# Substitutions in a minibinder against a DUF4258 domain-containing protein

The target was a DUF4258 domain-containing protein from Chloroflexota.

Target sequence: MSANLVITDHARQRMARRNVSKQQLSFILEHGEETHCAGARLVHLRRKDIPEPLRRVDKFARLEGVTVVLSSDSPTVMTVWRNRRHGLRRIRDKPRYSC

Starting binder: MTEEQREDAEVLAAMLAKEFPGASARKLRRIARGMVRVGYPDKEDAREFIRIFRRNIRRELGLPPDDQ

Computed backbone of the complex, before any changes:
Amino acid sequence: MSANLVITDHARQRMARRNVSKQQLSFILEHGEETHCAGARLVHLRRKDIPEPLRRVDKFARLEGVTVVLSSDSPTVMTVWRNRRHGLRRIRDKPRYSC
Amino acid sequence: MTEEQREDAEVLAAMLAKEFPGASARKLRRIARGMVRVGYPDKEDAREFIRIFRRNIRRELGLPPDDQ
């Protein structure tokens, strides 16, 4: 399945700004937790989603907290978020029991 | 949902309410909670999401399509 993912020019700009390569994007999509919101698929990578051997590899460890935002209607990446740059910090604290 | 997540969602719901006047507060909170569940985006990311998915958000809120 060679043509399964489309990355918009906007998403490419955001990936560059947040230092996320195409390989890292694919990693997030493979391992991240997907939820849906307002016609978007939101794939979020938590520390526990990173296989333990790779948590020691900086290339993958630093992806903790990145969310890939896709359209629900097609395999199209619309943008990328990096969690909590400003304001509230609860989600970036050490993992603990939560909903 | 934690109390802190609920507070984050209220901030995002207020942003949505300004962008979509007349929308149901319940539906606005539902969308905001979805955004918070995966991590709280900063203001720039939140406005970008709203812009990109504006048509879908209006549909979920039961609002008429945007006039150009």

All structures and binding outcomes here were predicted by computation, not measured in an assay.

## Helices 1 and 3

Step 1 made D8E + D45K in the binder. D8, in helix 1, had rested on target L88, while D45, in helix 3, had formed a salt bridge with target R18 and leaned on W81. Computed binding went down. E8 found no steady partner, K45 kept only W81, and the binder shifted. A lysine facing arginine probably turned attraction into repulsion.

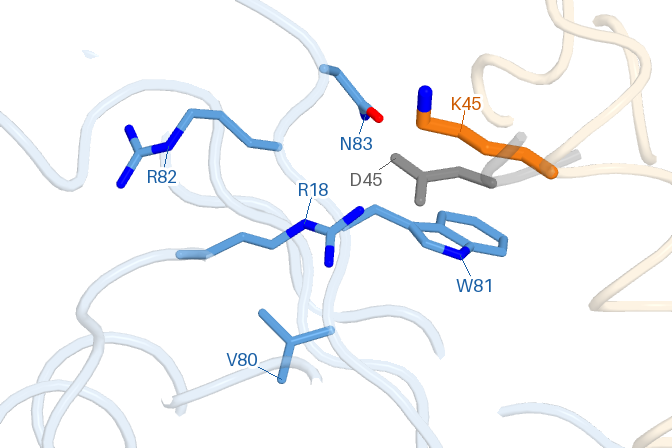
Binder D45->K near target R18 and W81, with the old side chain gray, the new one orange and target residues blue. Throughout, dashed lines are the polar contacts of just the one model drawn; some don't hold up in repeat predictions, and the text doesn't count them.

Step 2 applied D8->E alone, lengthening the acid beside target L88. It was predicted to be harmless and was not kept. The L88 contact and binder V38's backbone hydrogen bond to target H44 both lapsed without evident cost, implicating D45->K in the previous decline.

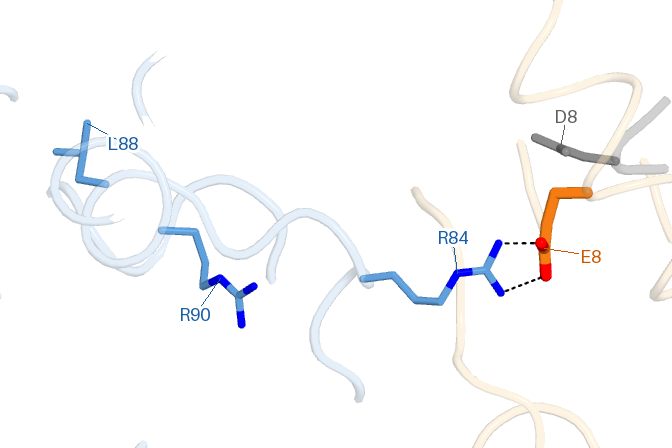
Binder D8->E near target R84, L88 and R90.

In step 3, I57->M replaced a helix 3 residue that only grazed target A38. Computed binding fell sharply, and no reliable complex emerged. So marginal a contact did not explain the result.

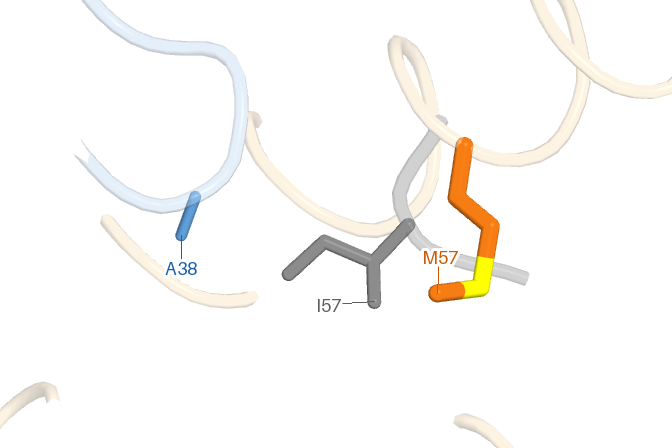
Binder I57->M beside target A38.

Step 4, E48->K, reversed a helix 3 charge that had hydrogen-bonded to target H10 and paired with R14. The calculation disfavored it. K48 merely lay against H10, having lost both polar interactions, which suggested that this basic target helix preferred an acidic partner.

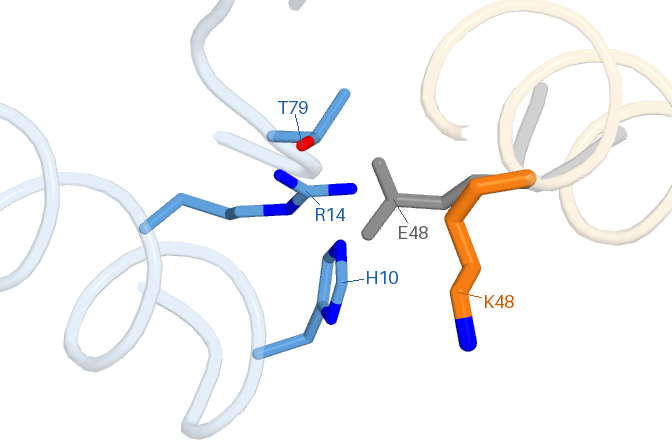
Binder E48->K facing target H10, R14 and T79.

## The target's sheet and its periphery

Step 5 combined E44D + F53L in helix 3. E44 had brushed target R14, and F53 had covered target G39, A40, V69 and S71. The variant came out behind in the prediction. D44 had no lasting contact and L53 retained only A40, although new contacts appeared around target R84, G87 and R89. Leucine may have underfilled the ring's site, but neither substitution was isolated.

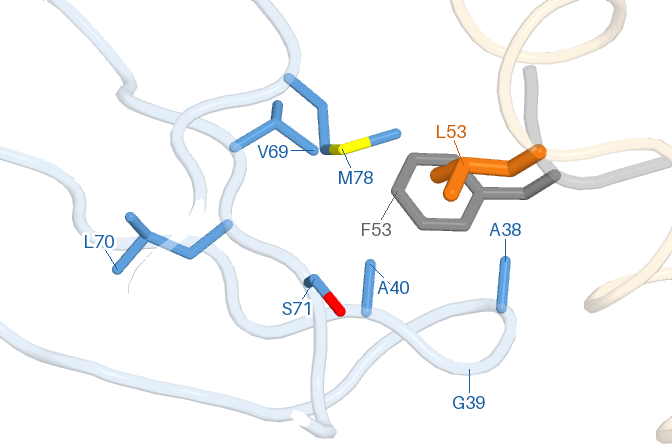
Binder F53->L near target G39, A40, V69 and S71.

Step 6 introduced E4D + D8Y in helix 1, where E4 had no regular partner and D8 touched target L88. Computed binding was essentially unchanged, and the baseline stayed. D4 gained a salt bridge to target R85 and Y8 still met L88, so these peripheral contacts seemed to matter little.

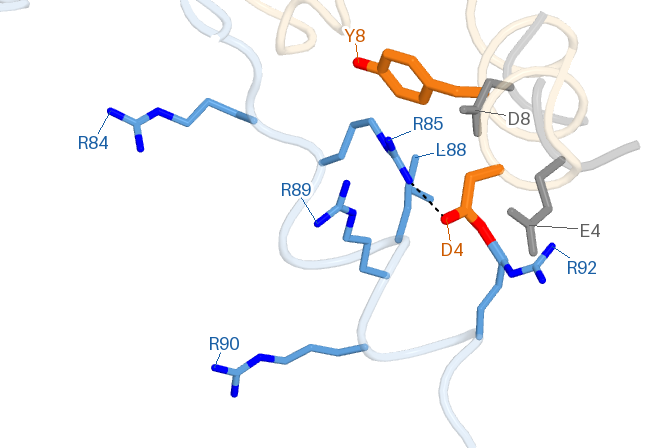
Binder E4->D + D8->Y near target R85 and L88.

Step 7 paired E4K + F53W, altering the unpartnered acid and the ring over target G39, A40, V69 and S71. The pair was predicted to be harmful. K4 remained unpartnered, while W53 met target G39, A40 and M78. The binder moved, and its I52 left M78. The larger ring perhaps fitted poorly, though a cost from lysine could not be excluded.

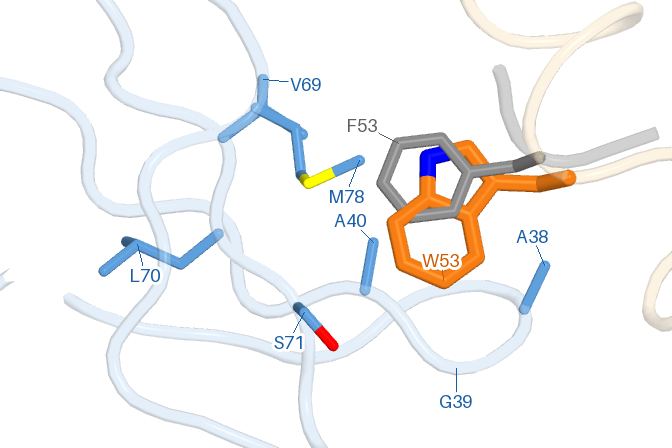
Binder F53->W near target G39, A40, V69 and M78.

## Helix 2, the following loop and helix 3

Step 8 made G34L + G39A in helix 2. Binder G34 had scarcely reached target C37 and L42, and binder G39 had only skimmed target W81 and N83. The pair came out ahead in the prediction and became the baseline. L34 settled on target T35 and C37, A39 met T67 and W81, and binder E48 gained a hydrogen bond to W81. Replacing glycines plausibly filled gaps and steadied the helix, though the two contributions could not be separated.

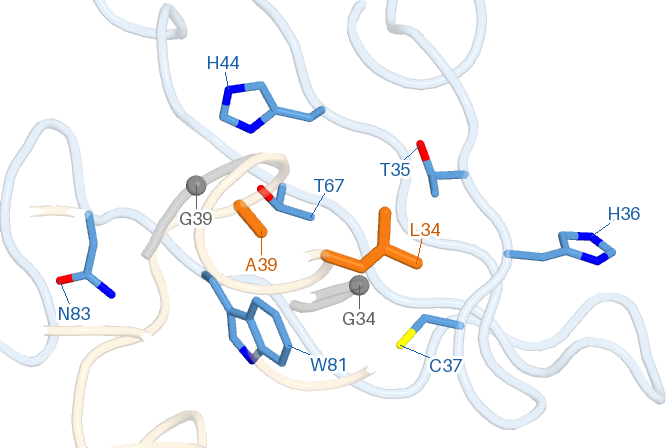
Binder G34->L + G39->A near target T35, C37, T67 and W81.

Step 9, D42->E, extended a loop residue that lay against target G87. Computed binding dropped. E42 touched target R84 instead, without forming a salt bridge. The shorter acid may have suited the loop better, but the contacts gave no clear reason.

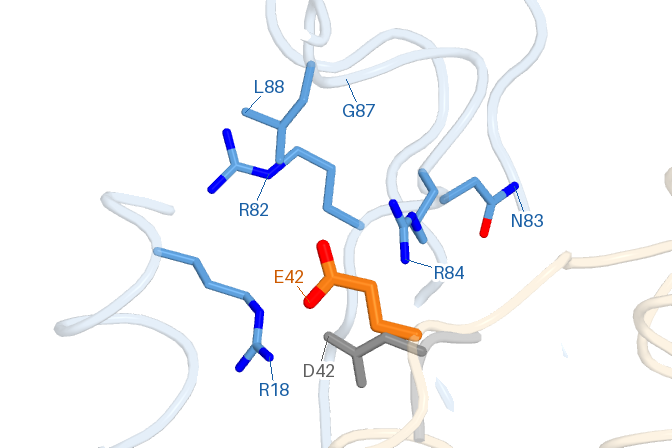
Binder D42->E near target R84 and G87.

In step 10, E60->I changed a helix 3 residue hydrogen-bonded to the backbone of target A38. This was disfavored by the calculation. I60 still touched A38, but its hydrocarbon side chain could not supply the bond, a possible source of the loss.

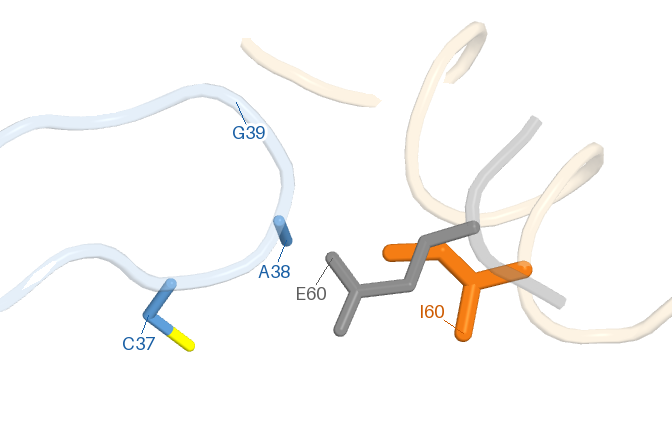
Binder E60->I beside target C37, A38 and G39.

Step 11 exchanged isomers with I52->L, at a helix 3 position resting on target M78. Computed binding went up, and the substitution joined the baseline. L52 reached both M78 and T79, and binder K43 picked up target I91. Branching farther from the backbone probably let leucine cover more of this strand.

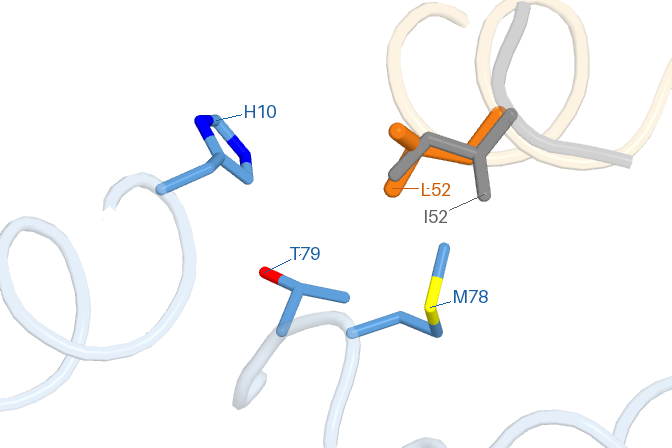
Binder I52->L near target H10, M78 and T79.

## The hydrophobic face and its polar borders

Step 12 combined V38L + F53L. Binder V38, in helix 2, had sat on target T35 and L42 and bonded through its backbone to H44, while F53 spanned target G39, A40, V69, S71 and M78. The pair was predicted to be very harmful, leaving no dependable pose. Crowding at one site, underfilling at the other, or both could have been responsible.

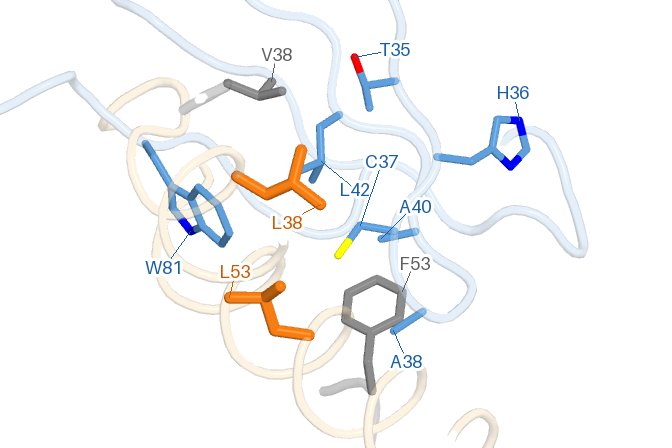
Binder V38->L + F53->L, overlaid on the baseline pose, near target T35, A40 and L42.

Step 13 made D45V + E48F. Both binder acids had paired with target R14, D45 also engaged R18 and W81, and E48 hydrogen-bonded to H10, T79 and W81. The variant came out far behind in the prediction, with no trustworthy placement. Two nonpolar side chains presumably could not sustain this charged network.

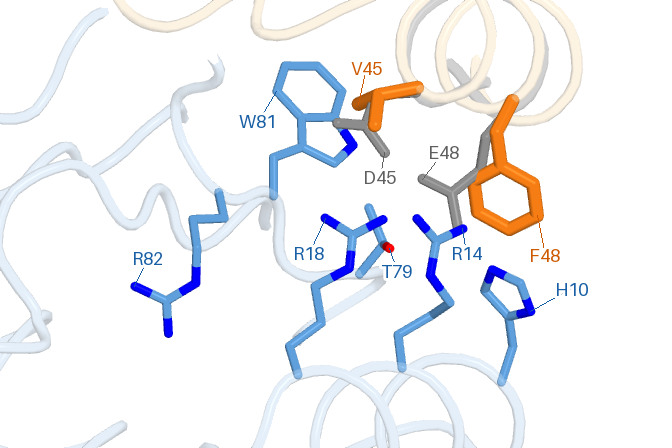
Binder D45->V + E48->F, overlaid on the baseline pose, near target H10, R14, R18 and W81.

Step 14, M35->L, altered a helix 2 residue then touching target C37. The calculation favored it, and it was carried forward. L35 kept C37 and added W81, which methionine had touched in the starting design. The less flexible leucine may have bridged the two more consistently.

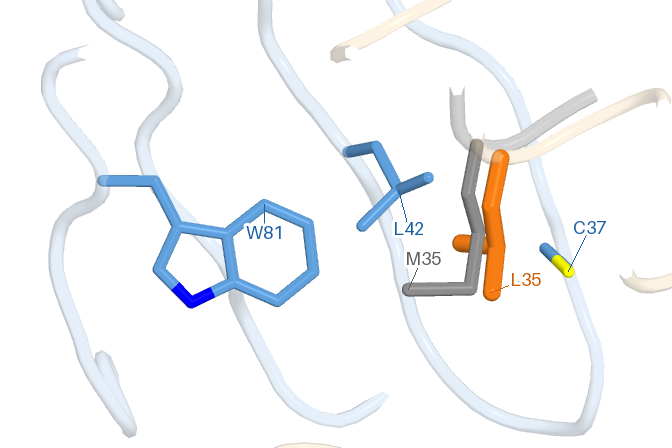
Binder M35->L near target C37, L42 and W81.

In step 15, E4->A removed an acid that by then formed a salt bridge with target R90. Computed binding held about level, and the baseline was retained. A4 hardly reached R90, although binder D8 now touched it. The salt bridge thus appeared dispensable.

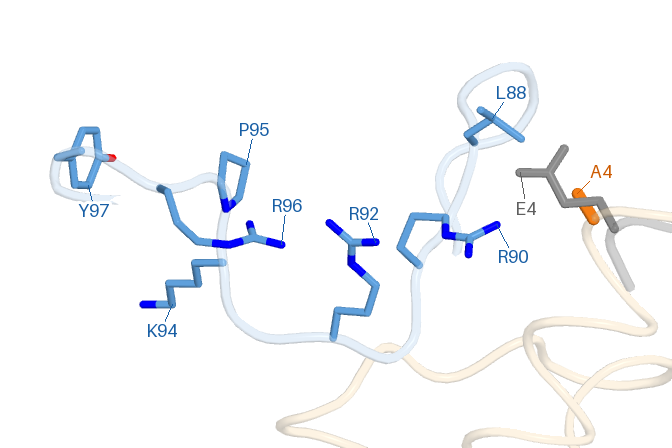
Binder E4->A near target L88, R90 and R92.

Step 16 joined L34A + E48Q. Binder L34 had covered target T35 and C37, and E48 had hydrogen-bonded to target H10, T79 and W81 and paired with R14. Computed binding went down steeply. A34 kept only C37, while Q48 hydrogen-bonded to H10 and R14 but lost the salt bridge, T79 and W81. Lost charge would fit step 4, though reduced packing may have shared the cost.

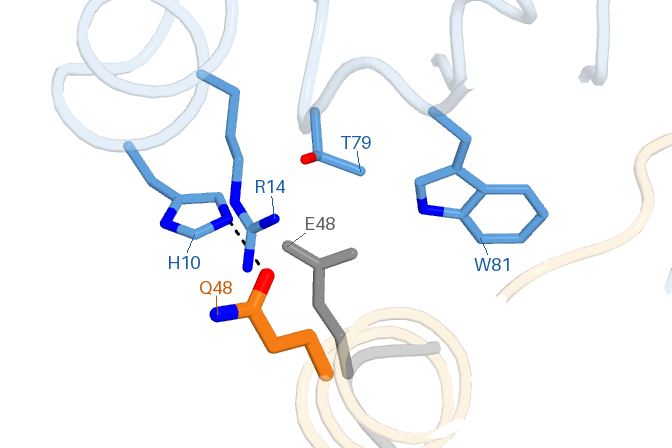
Binder E48->Q near target H10, R14, T79 and W81.

## The interface as a whole

The best design carried G34L + M35L + G39A + I52L and came out far ahead of the start in the prediction, with a confidently modelled interface.

Final binder: MTEEQREDAEVLAAMLAKEFPGASARKLRRIARLLVRVAYPDKEDAREFIRLFRRNIRRELGLPPDDQ

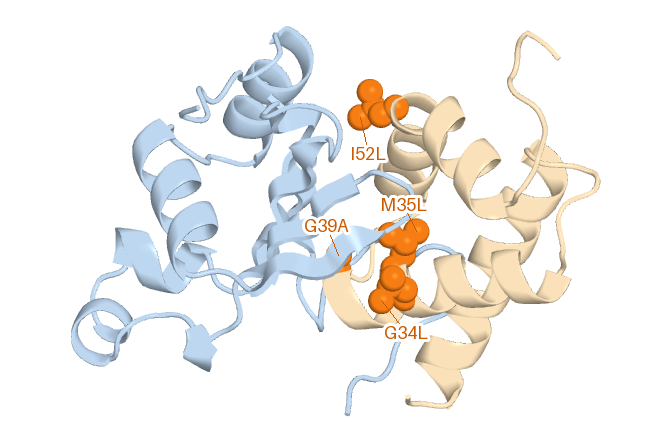
The final complex, with the target pale blue, the binder pale orange and the substituted side chains as orange spheres.

The predictions favored closely fitted nonpolar side chains against the target's sheet: binder L34 on T35 and C37, L35 between C37 and W81, A39 on T67 and W81, and L52 on M78 and T79. Binder V38, F49 and F53 completed this face. Every variant that resized V38 or F53 fell behind, although always with a second substitution, and F49 was never varied.

Beside that face, the predictions favored acids at binder positions 45 and 48, opposite target H10, R14 and R18. Variants with basic or uncharged replacements there were all disfavored. The calculation also argued against lengthening binder D42, making E60 nonpolar or replacing I57 with methionine. Helix 1 positions 4 and 8 tolerated several side chains but offered no predicted gain.